Mutating a nanobody against a Lysinibacillus DUF4258 protein

The target is a DUF4258 domain-containing protein from Lysinibacillus, or possibly one domain of it.

Target sequence: MFMKKQNKHMQSEWDKELEEIKKCVKQGNVLSSHILDRLEERGISIMDLVAAILQGEIVEGYDVAQYPNYRNPNMIRNLIGMDTQGRKLKIGVAIEFNGTQLIVRNLTTVFDVSSKVEYLVG

Starting nanobody, numbered sequentially rather than by an antibody scheme: QWQLVESGGGLVQAGGSLRLSCTASGFTVSDATFGWYRQTAGNEREWVAFILRNGLLYYADSVKGRFTISRDNAKNTVYLQMNSLKPEDTAVYYCAAQRRGTGKVSWGQGTPVTVSS

A model of the two together, with the target as the first chain:
């Protein structure tokens, strides 16, 4: 039976996934979409997202079958990291595996969680 | 108005060095986070290095140890020192700036770098 939230045994696997997510971000893969224009209007830039992901940790994760009320066809990983302005951002990343290769499909959510992140990260 | 002007690109042999400059006008470089990005034909821009307002530095893994970002407040200029250049570093390099309190990024026009084998 899978737990929906933090599991210390899963953290080592998430740390491996995080390194692959960072590789995708360094290649520009997730940062080219029109969603970035909407985020810039909210005061969150492409530079903020890159910094937060590269400094971040996966704090929460959902596999395809773990959340019956989730409609996303991909695995979800929620990262928390510090952006260029000193804010803590919670970033939802949809991932999938093509064989052994991790692919980042898109960013699902971005929230400023500076007032709450300590309770969520532990 | 706020402008970023890049310079220093060119043709260089593998193993060589170049220094890119990004000179700002209309604002003080210490009031903004700066980054260098690069783009090859048919691909999306990828980040290379950031320097935050507080001086913290970040590098892409592909350039760490070879490239150095720095800031000279007296000249209002941000630099990218590129050492041990490889053919895969060939790209148009862009300077980018984000001023405090805004999500808007200002971009320079780009400066091409070609590294020949």
């Amino acid at each position: 039976m899978f737990m929906k939230k933090q599991n210390k045994h899963m953290q080592s696997e998430w740390d491996k996934e995080l390194e692959e997510i960072k590789k995708c971000v360094k290649q520009g893969n997730v940062l080219s979409s029109h969603i970035l224009d909407r985020l810039e209007e909210r005061g969150i830039s492409i530079m903020d997202l890159v910094a937060a992901i590269l400094q971040g940790e996966i704090v929460e994760g959902y596999d395809v079958a773990q959340y019956p009320n989730y409609r996303n066809p991909n695995m979800i990983r929620n990262l928390i990291g510090m952006d260029t302005q000193g804010r803590k951002l919670k970033i939802g990343v949809a991932i999938e595996f093509n064989g052994t290769q991790l692919i980042v499909r898109n960013l699902t959510t971005v929230f400023d969680v500076s007032s709450k992140v300590e309770y969520l990260v532990g | 108005q706020w402008q970023l002007v890049e310079s220093g690109g060119g043709l260089v042999q593998a193993g060589g060095s170049l220094r890119l400059s990004c000179t700002a006008s209309g604002f003080t470089v210490s009031d903004a986070t700066f980054g260098w990005y690069r783009q090859t034909a048919g691909n999306e821009r990828e980040w290379v290095a950031f320097i935050l307002r507080n001086g913290l530095l970040y590098y892409a893994d592909s350039v760490k140890g070879r490239f150095t970002i720095s800031r000279d407040n007296a000249k209002n200029t941000v630099y990218l020192q590129m050492n041990s250049l490889k053919p895969e570093d060939t790209a148009v390099y862009y300077c980018a700036a984000q001023r405090r309190g805004t999500g808007k990024v200002s971009w320079g026009q780009g400066t091409p770098v070609t590294v020949s084998s």

Every structure and binding outcome described here is computed, not measured.

Leu56Lys, in the binder's CDR2, is predicted to be tolerated, and the starting design remains the incumbent, the best so far. Leucine has no steady partner, whereas lysine hydrogen-bonds to target Gln55. The salt bridge from binder Asp61 to target Lys26 disappears, perhaps cancelling the gain.

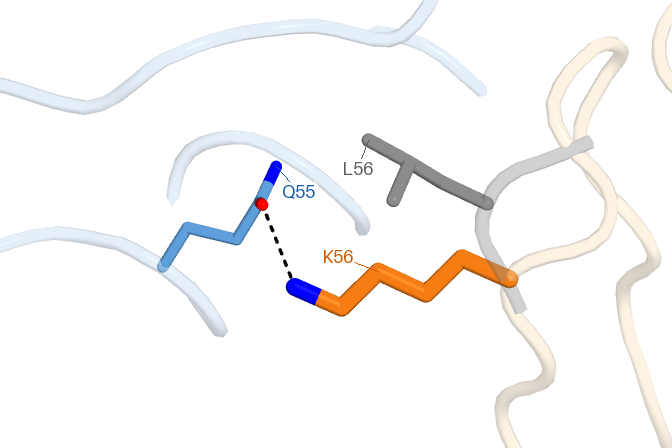
Leu56Lys beside target Gln55, with the old side chain gray, the new one orange and target residues blue. The close-ups each come from a single predicted structure, whose polar contacts are dashed; the discussion ignores those that don't recur across predictions.

Tyr58Phe, also in CDR2, leaves predicted binding about the same and is not kept. Removing the hydroxyl costs a hydrogen bond to target Gln55, while the ring packs against target Ala51 as well as Gln55, apparently an even trade. Binder Val105 also loses contact with target Met47.

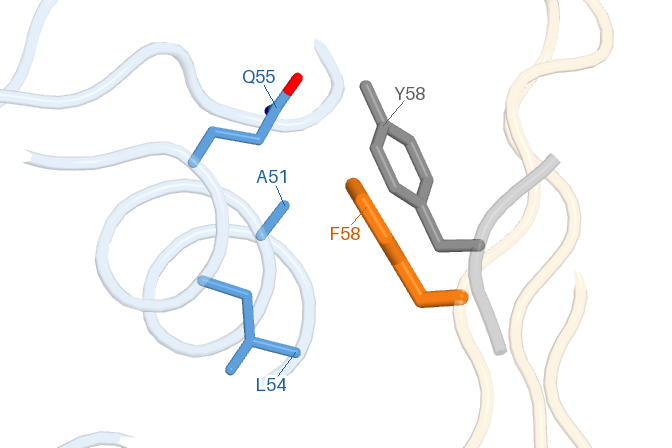
Tyr58Phe with target Ala51, Leu54 and Gln55.

Phe34Met + Gln98Arg + Val105Glu is a better predicted binder and becomes the incumbent. In CDR3, Gln98 hydrogen-bonds to target Ser45, Asp48 and Thr84. Arginine keeps the Ser45 bond, forms a salt bridge with Asp48 and lies against target Met47 and Gln85, though near the positive target Arg87. Val105 simply packs against target Met47; glutamate adds hydrogen bonds to target Ser45 and the backbone of Ile46 and Met47. These appear to begin a helix, where exposed backbone NH groups suit a carboxylate.

Binder residue 34, in CDR1, only grazes target Met47 in either form. Elsewhere, binder Tyr37 reaches target Ile46, while binder Tyr58 loses its hydrogen bond and packing with target Gln55. This mutant alone cannot apportion the credit.

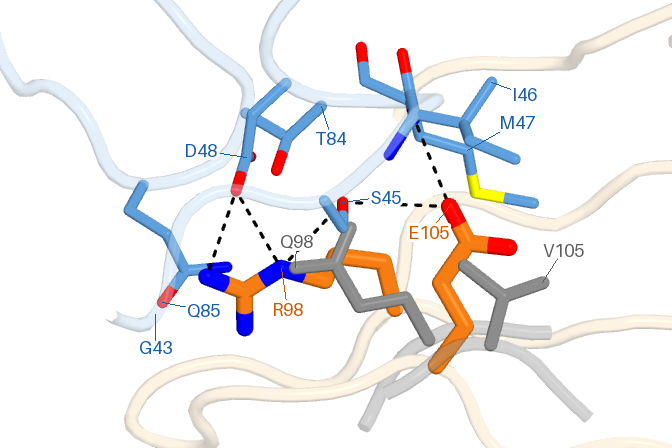
Gln98Arg + Val105Glu with target Ser45, Ile46, Met47, Asp48 and Gln85.

Glu105Val is predicted to be severely damaging, and glutamate stays. With valine restored, the calculation cannot place the nanobody reliably. The reversion isolates Glu105 as important in this background, probably because valine's side chain cannot hydrogen-bond to target Ser45 or the neighboring backbone.

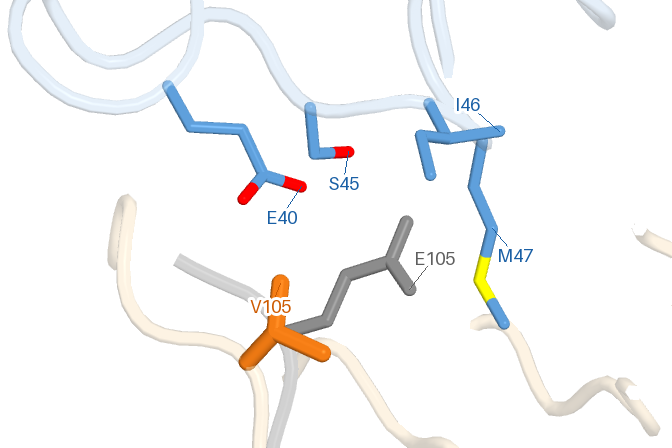
Glu105Val laid onto the incumbent's pose, with target Glu40, Ser45, Ile46 and Met47.

The predicted effect of Glu105Asn is also strongly negative. No dependable binding arrangement emerges, so polarity alone seems insufficient. Asparagine is shorter and neutral, suggesting that the site at target Ser45, Ile46 and Met47 needs glutamate's reach, its charge, or both.

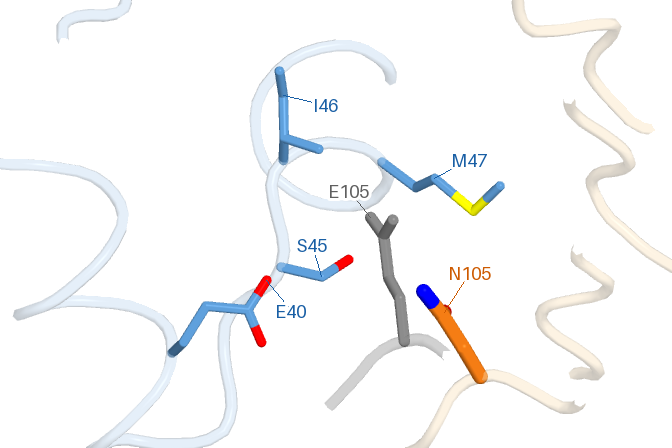
Glu105Asn with target Glu40, Ser45, Ile46 and Met47.

Arg98Tyr + Arg100Gln + Gly101Ser, all in CDR3, is heavily disfavored by the calculation. In the incumbent, Arg98 pairs with target Asp48, Arg100 brushes target Gln85, and the Gly101 backbone hydrogen-bonds to that glutamine. The mutant has no trustworthy pose. Losing the salt bridge or glycine's flexibility could be responsible, but the effects cannot be separated.

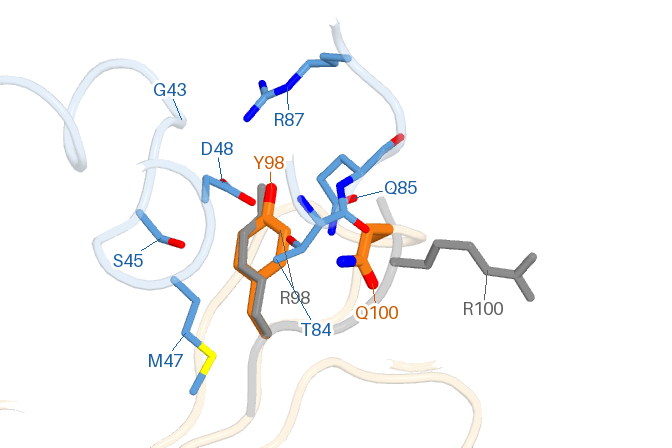
Arg98Tyr + Arg100Gln laid onto the incumbent's pose, with target Asp48, Gln85 and Arg87.

Thr33Ala, in CDR1, is predicted to be advantageous and is carried forward. Threonine touches target Met47 and Thr84, while alanine retains only Thr84. A smaller side chain may ease crowding around Met47, though no new contact explains the gain.

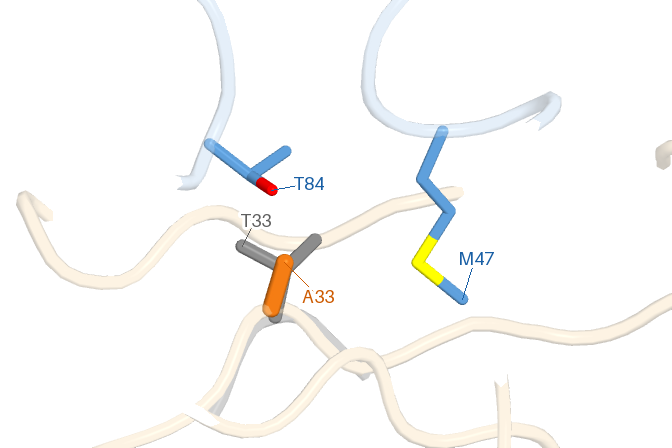
Thr33Ala with target Met47 and Thr84.

Arg98Leu gives a poorer predicted binder. Leucine rests against target Ser45 and Met47 but cannot reproduce arginine's salt bridge to target Asp48 or its hydrogen bonds to Ser45 and the Gly43 backbone. Hydrophobic contact seems an inadequate substitute in this polar patch.

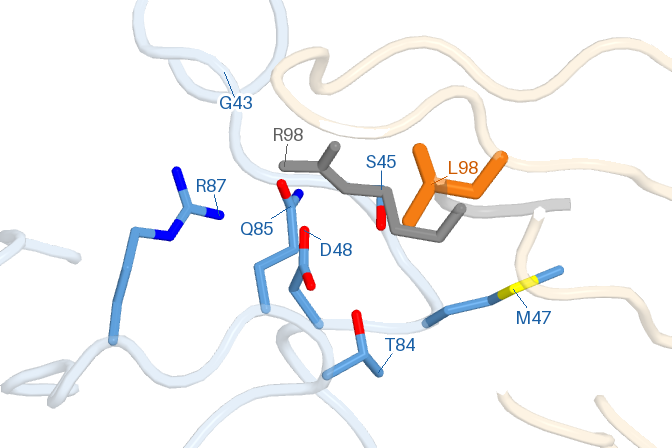
Arg98Leu with target Gly43, Ser45, Met47 and Asp48.

Ala97Phe, in CDR3, is predicted to destabilize the complex. Neither side chain makes more than marginal contact with target Met47, and binder Arg98 loses its packing there. The ring may disturb the loop while contributing little itself.

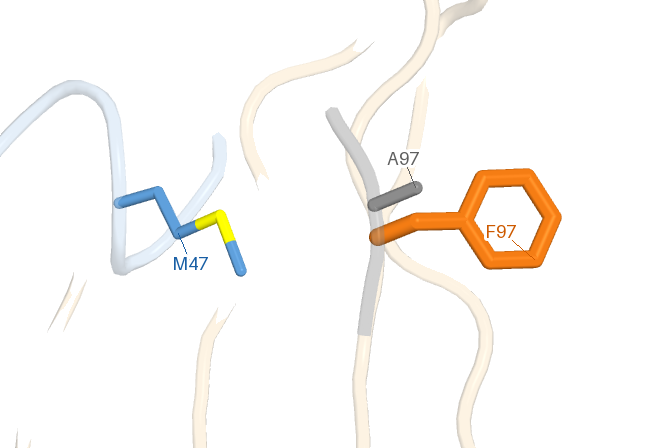
Ala97Phe with target Met47.

For Leu56Thr the predicted effect is positive, and this mutant becomes the incumbent. Leucine only skims target Gln55, and threonine has no persistent target contact, so the contacts do not explain the improvement.

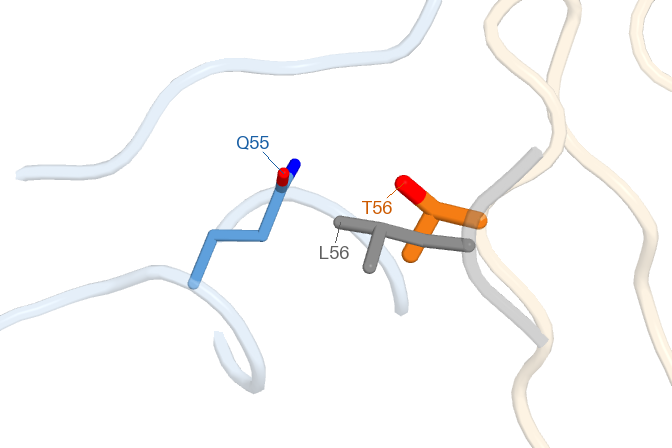
Leu56Thr with target Gln55.

Gly35Trp, in CDR1, is predicted to be highly damaging. Tryptophan packs against target Met47, which glycine hardly reaches, but binder Tyr37 loses target Ile46 and binder Glu44 loses target Ser33. The added bulk probably shifts the framework against the target.

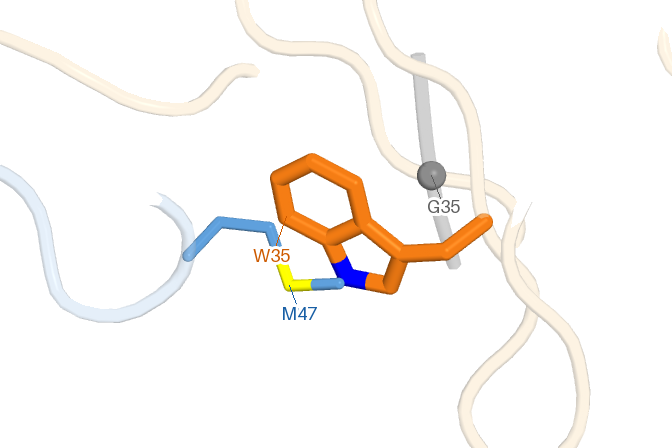
Gly35Trp with target Met47.

The calculation is indifferent to Gly103His in CDR3, so the incumbent stands. Glycine makes only glancing contacts, whereas histidine hydrogen-bonds to the backbone of target Glu40 and Glu41 and packs against target Gly43. The cost of shedding water or constraining the loop may offset these additions.

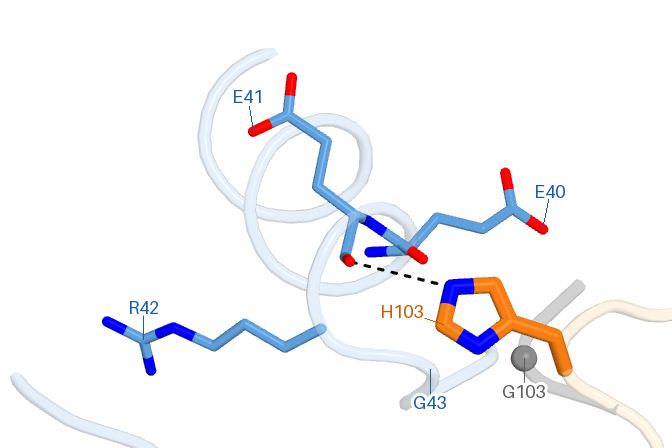
Gly103His with target Glu40, Glu41, Arg42 and Gly43.

Glu105Val, made on the present incumbent, is again a far poorer predicted binder. This time there is a pose to inspect: valine still touches target Met47, but the hydrogen bonds to target Ser45 and the Ile46 and Met47 backbone are gone. This supports their role as an anchor, worth having despite the like charge of nearby target Glu40.

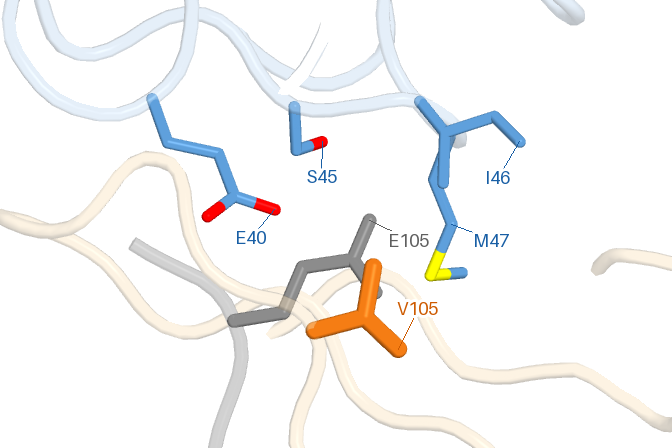
Glu105Val with target Glu40, Ser45, Ile46 and Met47.

Tyr58Glu is predicted to destabilize the complex greatly. Tyrosine now packs against target Leu54 and Gln55. Glutamate keeps Leu54 and gains a salt bridge to target Lys26, but binder Glu105 loses its bonds to target Ser45 and Ile46, and binder Trp47 its bond to the target Val25 backbone. The new charge pair may pull the binder away from more valuable interactions.

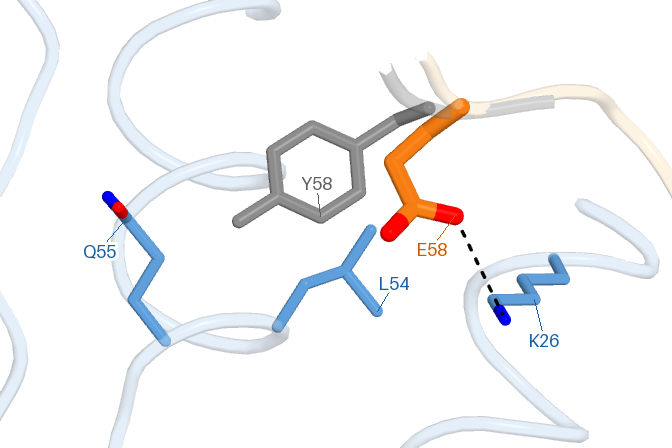
Tyr58Glu with target Lys26, Leu54 and Gln55.

Ala96Tyr, at the base of CDR3, has a large negative predicted effect. Alanine scarcely contacts target Met47, and with tyrosine the complex cannot be modelled confidently. Lack of room for the ring is plausible, but no contacts are available to confirm it.

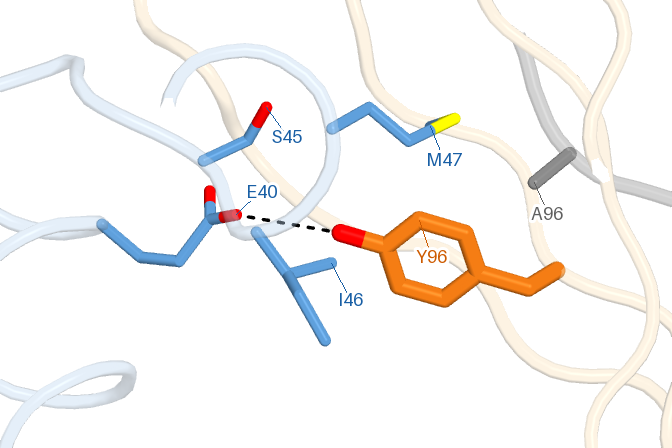
Ala96Tyr with target Glu40, Ser45, Ile46 and Met47.

Arg98His is disfavored by the calculation. Histidine hydrogen-bonds to target Ser45 and Asp48 but lacks arginine's salt bridge, its bond to target Gly43 and its packing against target Met47 and Gln85. As with leucine, the result suggests that length and positive charge matter here.

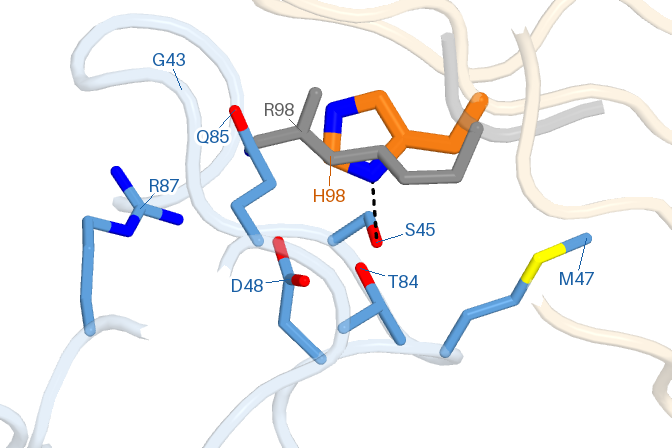
Arg98His with target Gly43, Ser45, Met47, Asp48 and Gln85.

Ala33Ser + Tyr58Phe + Arg98Leu is a much poorer predicted binder. Serine loosens the contact with target Thr84, phenylalanine adds target Ala51, and leucine again forfeits the salt bridge to target Asp48. Arg98Leu is unfavorable alone and probably contributes, but the size of the loss cannot be assigned to one mutation.

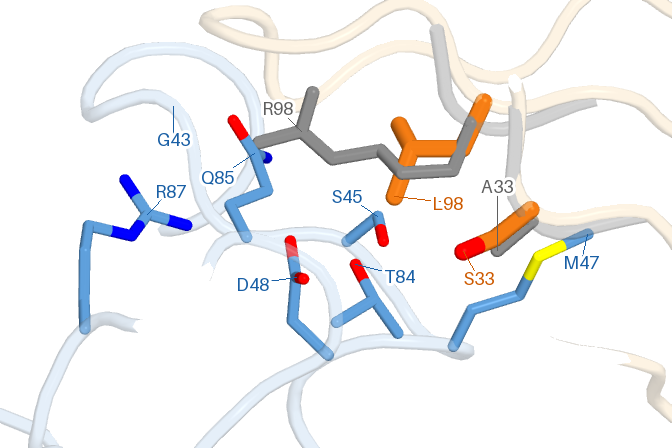
Arg98Leu + Ala33Ser with target Ser45, Met47, Asp48 and Thr84.

Tyr58Phe by itself is now predicted to stabilize the complex and is adopted. The ring keeps target Leu54 and Gln55 and adds Ala51. In the starting design, this mutation sacrifices a hydrogen bond to Gln55. The incumbent's tyrosine no longer makes that bond, which may explain why the same change now pays.

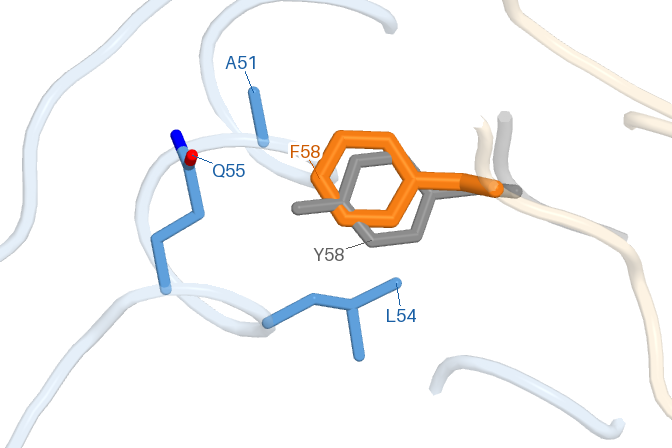
Tyr58Phe with target Ala51, Leu54 and Gln55.

The best design overall carries Thr33Ala + Phe34Met + Leu56Thr + Tyr58Phe + Gln98Arg + Val105Glu. It is a far better predicted binder than the start, and its interface is modelled with confidence.

Final sequence: QWQLVESGGGLVQAGGSLRLSCTASGFTVSDAAMGWYRQTAGNEREWVAFILRNGTLFYADSVKGRFTISRDNAKNTVYLQMNSLKPEDTAVYYCAARRRGTGKESWGQGTPVTVSS

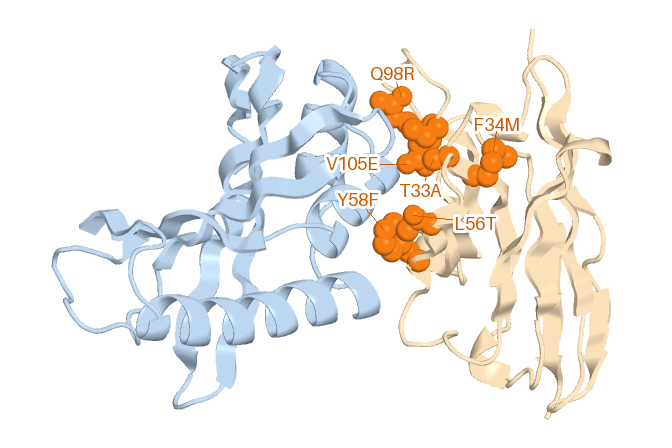
The final complex, with the target pale blue, the binder pale orange and side chains that differ from the start as orange spheres.

Against this target, the predictions favor long, charged side chains at binder positions 105 and 98. Glu105 hydrogen-bonds to target Ser45 and the Ile46 and Met47 backbone, while Arg98 pairs with target Asp48. The backbone of binder Arg99 and Gly101 adds hydrogen bonds to target Gln85.

Alongside these polar anchors, the predictions favor aromatic and aliphatic cover for the target's helical surface. Binder Tyr37 meets target Ile46, and binder Trp47, Phe50 and Leu52 together cover target Val25, Met47, Val50, Ala51 and Leu54, although no mutant tests those binder positions. At binder position 58, phenylalanine is preferred once tyrosine's hydroxyl has no target partner. Alanine suits position 33, against target Thr84, and threonine is favored at 56 for no evident structural reason.

The calculations disfavor shortening or neutralizing either anchor, glutamate at binder position 58, and large rings at binder positions 35, 96 and 97 near target Met47. A new contact, even a salt bridge, seems a poor bargain when it displaces those that carry the interface.